A minibinder for a Bacillus rubrerythrin family protein

The starting design was a 94-residue minibinder that laid its second and third helices against a largely helical site on its target, a rubrerythrin family protein from an unclassified Bacillus. Every structure and every effect on binding described here came from computation, with nothing measured in the laboratory.

Target sequence: MYSYQHPNYYYDYYRQVDPQLEADIEKAINLKYNAINCLAQLSQQAPDNATKVVINEIREDDIKHYQAFQQIYRILTGKTLDAKITQVCGKTFKQGIEGSFIGEQYDSRFYLKIADSATNQTVKNIFYRAAIEDGIHANWFLYYMIKNK

Starting binder sequence: MSRLERELEEFFEEVKEENGDDVDLFDLILDVIDVTPPVEIEESSDDDSSEESRNRLITKLLLIFLALPDFVRKNPNATLEEFKEEVMRVVASV

Here is the predicted structure of the unmutated complex.
């Protein structure tokens, strides 16, 4: 009976998202997009295969976070963000692991902020999990910083 | 069978008629998510755009979303029918 075509005004009922939350999710998407790009470069710079495997696993986790954040954004706003590469990656493995450590620390804290401000419990849980996983990633990068001093 | 399940059946029939099995399942996930809001809003009672109803809808969509990308990544050779079966299973579970 009801036409499936042109359901845009129905989306307005559930897309009334807090503008600050919307902006924070946009930032989260861009941060992950750029991290994924730089982790690909870091993987190529890895000093051995065991290190490369761990970096690739971290990158796969970040891809999952990126996809989750884009789908949350789509559900809440009806849009998909056209993420841009804006981060300059470290030129050496040492510079890259340091940058990745700092980035994962920032991202973990930022996602806790997003989770605290979200009102939907499933959105909160997604960001809490991402925050914990980025903390684990930061531990790996700290290890590599120490190992490669 | 829920109204959503019927609409999704019709949606998948349309996809098959238009594309056969030549479809990117990751792109299709977005279309599946987009089918749900009109159906759920129409089935709600009068003035049932309350924050509680909205949050329930958002939660349902998020749960479907969490399951579907993982399925597609783990099953890169999945057919349209196999993907449809997973969608129906997930929808029934929420």
């Amino acid at each position: 009976m009801y036409s499936y075509q042109h359901p845009n005004y129905y989306y307005d009922y559930y897309r009334q998202v807090d503008p600050q939350l919307e902006a924070d999710i946009e930032k989260a998407i861009n941060l992950k997009y750029n991290a994924i790009n730089c982790l690909a470069q870091l993987s190529q710079q890895a000093p051995d295969n065991a290190t490369k495997v761990v970096i690739n696993e971290i990158r796969e986790d970040d891809i999952k976070h990126y996809q989750a954040f884009q789908q949350i954004y789509r559900i809440l706003t009806g849009k998909t963000l056209d993420a841009k590469i804006t981060q300059v990656c470290g030129k050496t493995f040492k510079q890259g692991i340091e940058g990745s450590f700092i980035g994962e620390q920032y991202d973990s804290r930022f996602y806790l902020k997003i989770a605290d401000s979200a009102t939907n419990q499933t959105v909160k849980n997604i960001f809490y999990r991402a925050a914990i996983e980025d903390g684990i990633h930061a531990n790996w990068f700290l290890y590599y910083m120490i190992k490669n001093k | 069978m829920s109204r959503l399940e019927r609409e999704l059946e019709e949606f998948f029939e349309e996809v098959k008629e238009e594309n056969g099995d030549d479809v990117d399942l990751f792109d299709l996930i977005l279309d599946v998510i987009d089918v749900t809001p009109p159906v759920e809003i129409e089935e709600s009672s009068d003035d049932d755009s309350s924050e509680e109803s909205r949050n329930r809808l958002i939660t349902k969509l998020l749960l479907i979303f969490l399951a579907l990308p993982d399925f597609v990544r783990k099953n890169p050779n999945a057919t349209l029918e196999e993907f449809k079966e997973e969608v129906m299973r997930v929808v029934a579970s929420v």

The binder's I33, I58, L61 and L62 gathered around target I75, while its P37, L57 and I58 leaned on target Y14. Polar contacts bordered this hydrophobic center, including a salt bridge from binder D34 to target R74 and hydrogen bonds from binder N55 and T59 to target N120. A script chose the swaps, all in the binder, and each variant was built on and compared with the current lead, initially this design.

1. L to E at position 30 scored below the starting design. The leucine, in helix 2, had only grazed target R74. Glutamate could in principle pair with that arginine, but the model found no reliable placement for this variant.

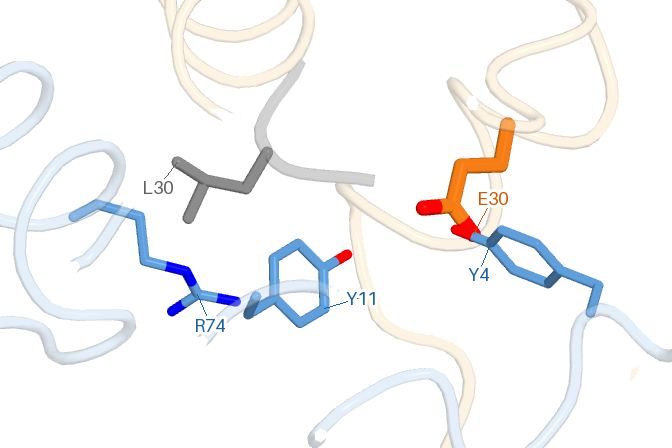
L to E at position 30 near target Y4, Y11 and R74, overlaid on the earlier pose, with the old side chain gray, the new one orange and target residues blue. Each close-up shows one of several predicted models, with close polar atoms joined by dashes; the text follows the consensus of the predictions, so the two can differ.

2. With L to F at position 62, predicted binding was reduced. This helix 3 leucine had nestled against target I72, I75 and T122, and the variant's docking became uncertain. A larger, rigid ring may have fitted poorly there.

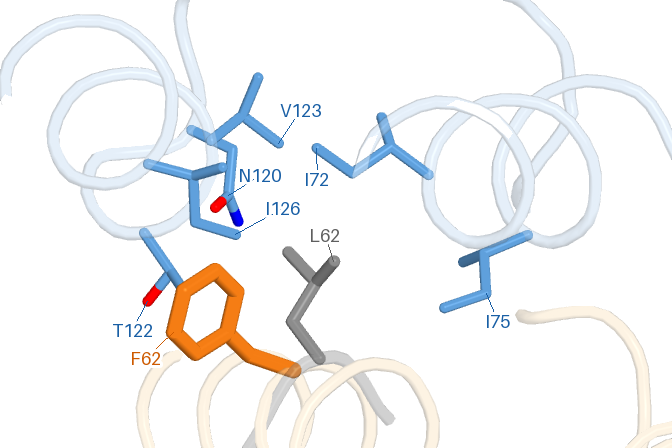
L to F at position 62, overlaid on the earlier pose, among target I72, I75, T122 and I126.

3. R to M at position 54 ranked worse. The arginine, in helix 3, had rested on target Y14 and hydrogen-bonded to the backbone of target Y14 and Q16. Methionine is long but cannot donate those bonds, which may be why no dependable complex emerged.

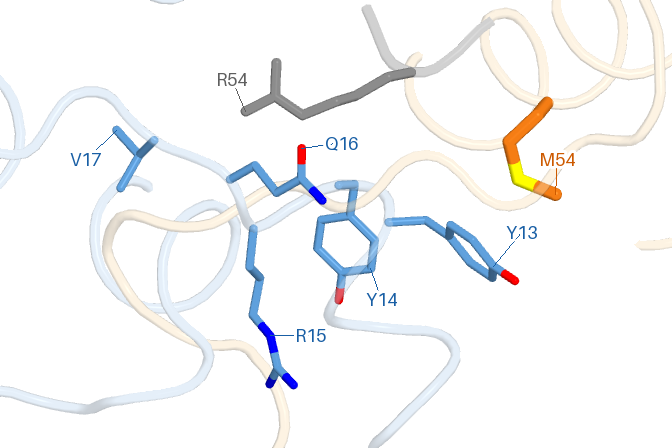
R to M at position 54, overlaid on the earlier pose, beside target Y13, Y14 and Q16.

4. R to P at position 3, I to V at 33, E to Y at 42 and L to E at 57 together scored below the lead. Binder R3 had made no lasting contact and E42 had brushed target Y10, but I33 and L57 had sat on target I75 and Y14. Shrinking one hydrophobic contact and charging another could have unsettled the binding mode, though no swap was isolated.

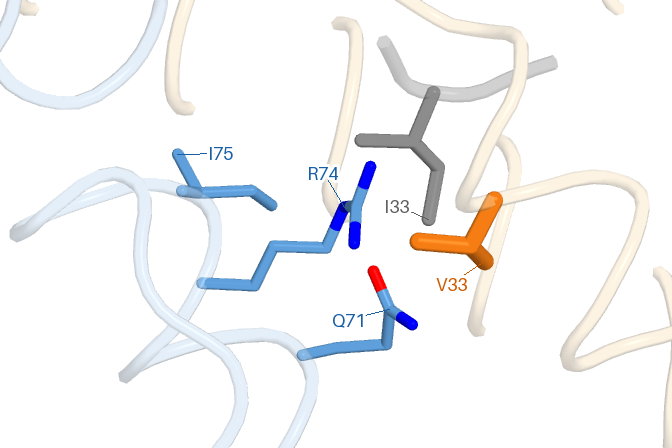
I to V at position 33, with target Q71, R74 and I75.

5. T to V at position 59 was expected to give a weaker binder. The threonine had hydrogen-bonded to target N120, and the variant could not be placed with certainty. Valine has a similar shape without the hydroxyl, suggesting that this bond mattered.

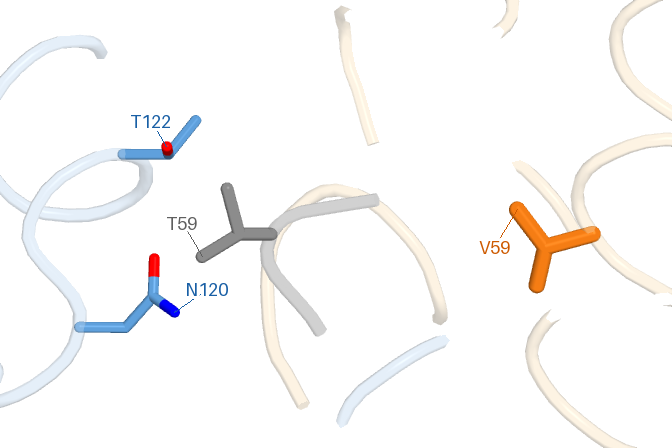
T to V at position 59, overlaid on the earlier pose, near target N120 and T122.

6. L to K at position 30 with L to Q at 66 ranked worse. Binder L30 had lain near target R74, and L66 against target I126. The docking turned doubtful, perhaps from like charges meeting at one site, a polar amide facing a hydrocarbon at the other, or both.

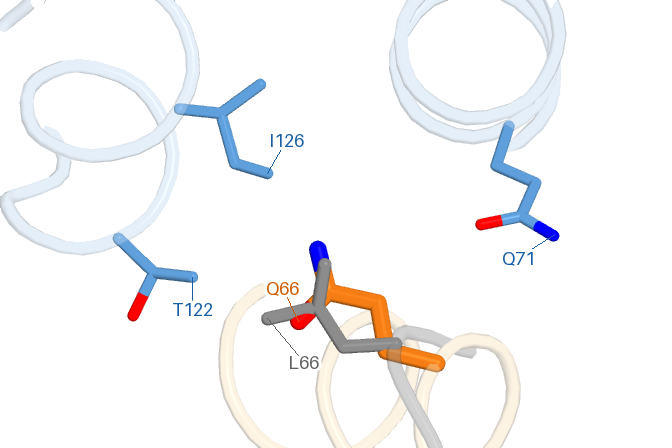
L to Q at position 66, with target Q71, T122 and I126.

7. L to I at position 61 left the design less likely to bind, by the model. The leucine had pressed on target I75, and its isomer gave no convincing arrangement. Isoleucine branches closer to the backbone, so shape probably counted here as well as hydrophobicity.

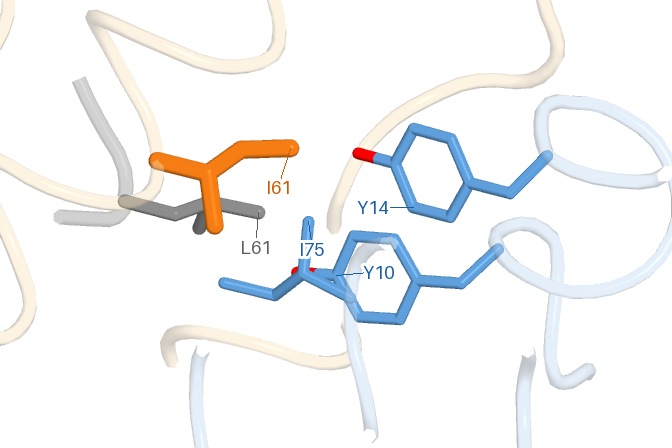
L to I at position 61, with target Y10, Y14 and I75.

8. D to L at position 34, L to I at 57, F to N at 65 and R to H at 73 reduced predicted binding. The original residues had supplied the salt bridge to target R74, a hydrogen bond to target Q67, and packing on target Y14, Q71 and K64. With so much altered, the unresolved docking could not be traced to one swap.

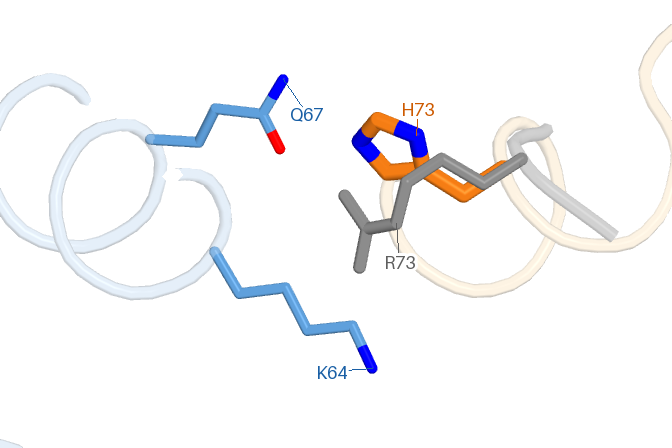
R to H at position 73, overlaid on the earlier pose, beside target K64 and Q67.

9. L to K at position 63 scored above the starting design and became the current lead. Neither side chain at this helix 3 position consistently touched the target, although binder L57 gained packing on target Y13. Any benefit was presumably indirect.

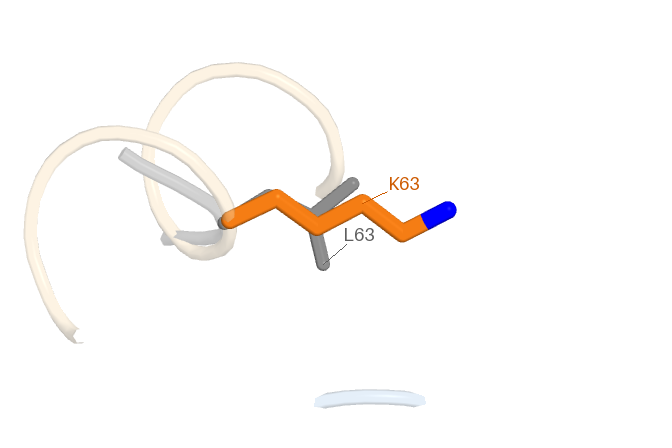
L to K at position 63, with no target residue close enough to draw.

10. L to E at position 30, now on the K63 lead, ranked far worse. In this lead the leucine had lain against target Q71 and T80. Losing that packing may have contributed, and again the model could not settle the glutamate variant on the target.

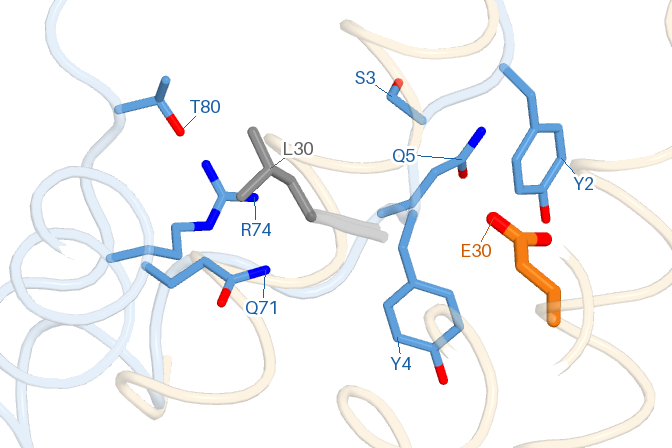
L to E at position 30, overlaid on the earlier pose, with target residues including Q71, R74 and T80.

11. N to V at position 19 with L to E at 30 scored far below the lead. N19, in helix 1, had touched target Y2, and L30 had met target Q71 and T80. No trustworthy complex appeared, and the previous variant showed that the glutamate alone was enough for such a drop.

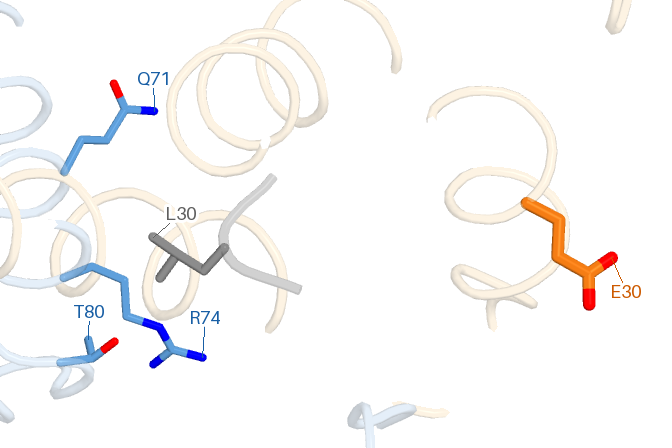
L to E at position 30, overlaid on the earlier pose, near target Q71, R74 and T80.

12. F to M at position 11, L to E at 30, D to L at 31 and E to D at 43 greatly improved predicted binding, and all were carried forward. The binder shifted, and E30 traded the leucine's packing for a salt bridge with target R74. Position 11 lost its contact with target Y4, and neither L31 nor D43 held a steady one. Binder I41 gained packing on target Y9, Y10 and Y14, while F65 lost a backbone hydrogen bond to target Q71 and L66 left target I126. Since E30 alone had scored lower, its value apparently depended on the accompanying swaps. Removing the neighboring negative charge at 31 may have helped, but that was not tested separately.

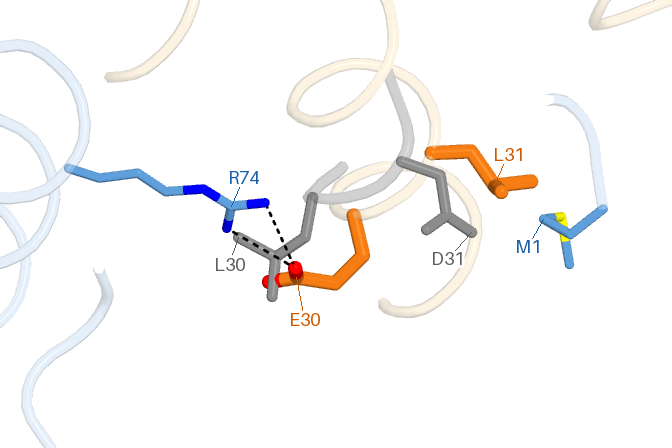
L to E at position 30 and D to L at 31, with the old binder overlaid on the new pose, near target M1 and R74.

13. I to V at position 33 with N to D at 55 was expected to be a much weaker binder. V33 still touched target R74, and D55 kept the backbone hydrogen bond to target N120, with a further hydrogen bond in place of packing. The binder moved, its S45 leaving target Y9 and its L66 regaining target I126. These contacts did not explain so large a fall.

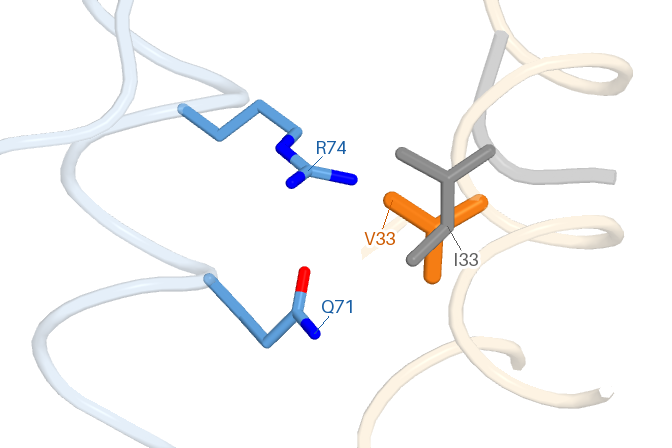
I to V at position 33, with target Q71 and R74.

14. T to V at position 36 with P to S at 69 ranked better and took over as the current lead. Neither position had a persistent target contact before or after. The binder repositioned, bringing F26 onto target Q67 and E30 against target R74, and moving I33 from target R74 to Q71. Binder S45 and R54 lost packing on target Y9 and Q16, respectively. Replacing a helical proline might have eased the backbone, but either swap could have been responsible.

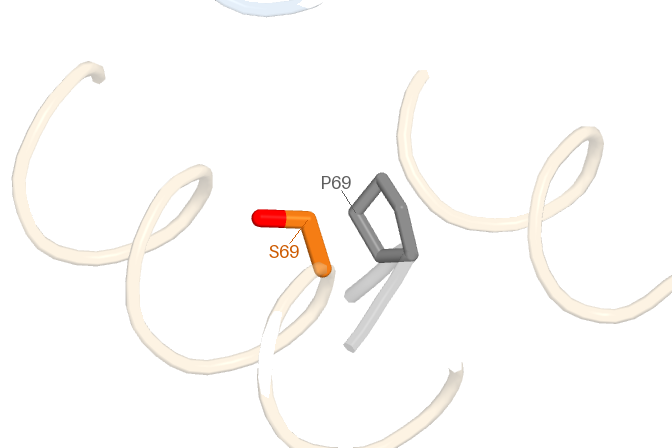
P to S at position 69, with no target residue near enough to show.

15. E to D at position 42 left predicted binding essentially unchanged, and was not kept. The glutamate had made no regular contact, whereas the shorter aspartate touched and hydrogen-bonded to target Y10. Binder P37 and P38 also gained packing on target Y14 and H6. Extra contacts did not guarantee a better ranking.

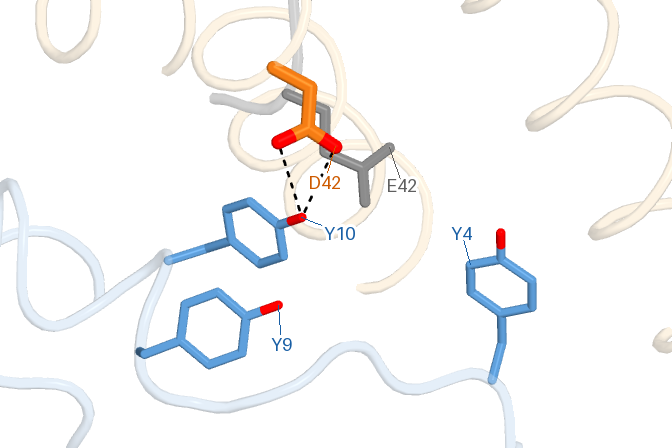
E to D at position 42, with target Y4, Y9 and Y10.

16. P to R at position 37 ranked about level with the lead, which stayed in place. The proline had skimmed target Y10. Despite a shift in pose, the long arginine only brushed target Y10, Y13, Y14, R74 and I75, apparently finding no firm partner.

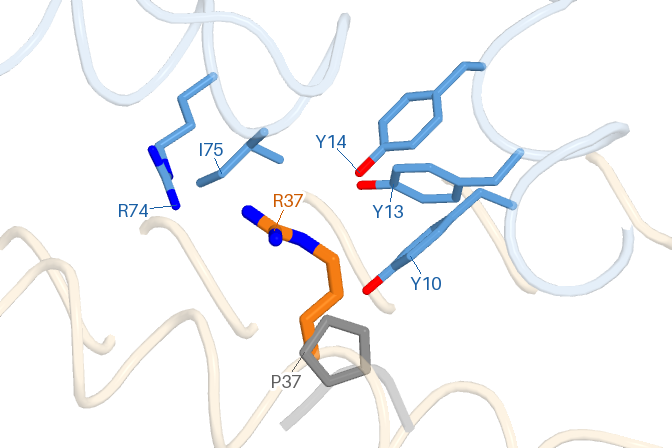
P to R at position 37, with target Y10, Y13, Y14, R74 and I75.

17. M to L at position 11, I to V at 33, R to T at 54 and L to Y at 66 scored below the lead. L11 reached target Y4, V33 stayed on target Q71 and Y66 stayed on target I126, but T54 gave up the arginine's light contacts around target Y14 and Q16. Binder E30 gained a hydrogen bond to target T80, while I58 lost target L76 and binder R73 came close to the like-charged target K64. Those last two changes might have outweighed the gains, though no single swap could be blamed.

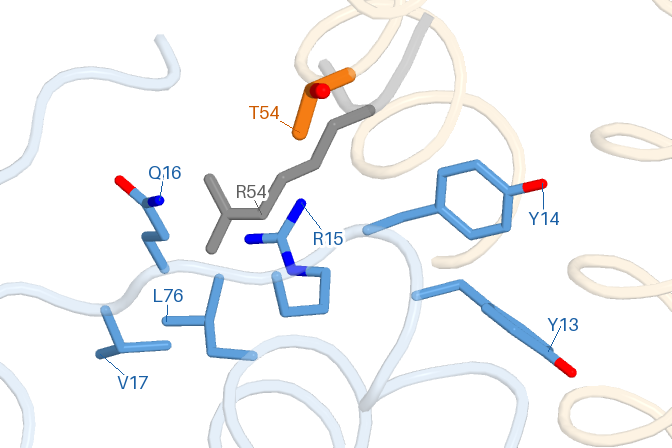
R to T at position 54, with target Y13, Y14, Q16, V17 and L76.

18. E to D at position 42 with N to L at 55 was less likely to bind, by the model. D42 merely grazed target Y10. L55 kept the backbone hydrogen bond to target N120 but replaced the asparagine's other hydrogen bond with packing. Binder I58 lost contact with target N120, while M11 and L31 gained target Y4 and M1. Because D42 alone had been neutral, losing the amide at 55 was the likelier cause.

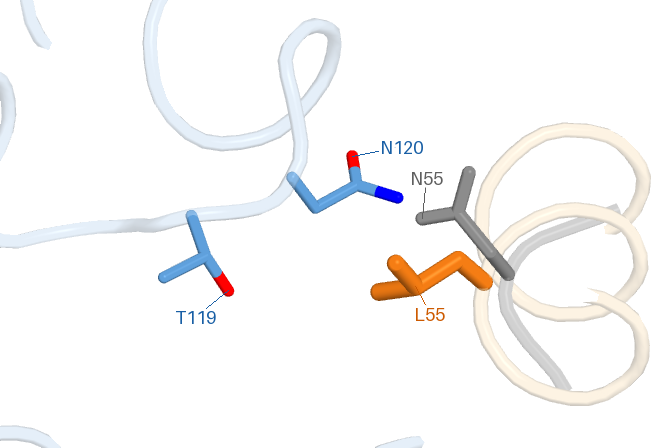
N to L at position 55, with target T119 and N120.

The best design overall was variant 14, carrying M11, E30, L31, V36, D43, K63 and S69. It ranked far better than the start, and its interface was modelled with confidence.

Final binder sequence: MSRLERELEEMFEEVKEENGDDVDLFDLIELVIDVVPPVEIEDSSDDDSSEESRNRLITKLLKIFLALSDFVRKNPNATLEEFKEEVMRVVASV

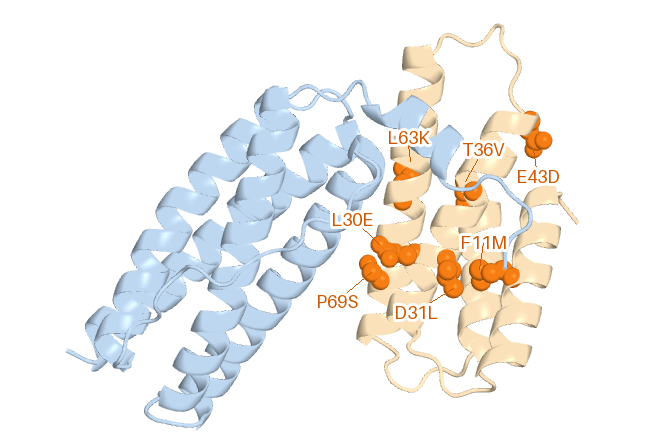
The final complex, with the target pale blue, the binder pale orange and side chains that differ from the start as orange spheres.

The predictions favored a hydrophobic face on binder helix 3, with I58, L61 and L62 covering target I75 and its neighbors, F65 across target Q67, A68 and Q71, and L66 on target I126. Leucine was preferred over isoleucine at 61 and over phenylalanine at 62. On helix 2, binder F26, L31, I33 and I41 added packing on target Q67, Y2, Q71 and Y13, respectively.

Around that core, the model favored hydrogen-bonding side chains, binder N55 and T59, facing target N120, and acidic ones, binder E30 and D34, facing target R74. E30 paid off only in combination with other swaps. The predictions argued against removing those polar partners, reshaping the core leucines or replacing binder R54. Valine at binder position 33 was also suspect, although it was never tried alone.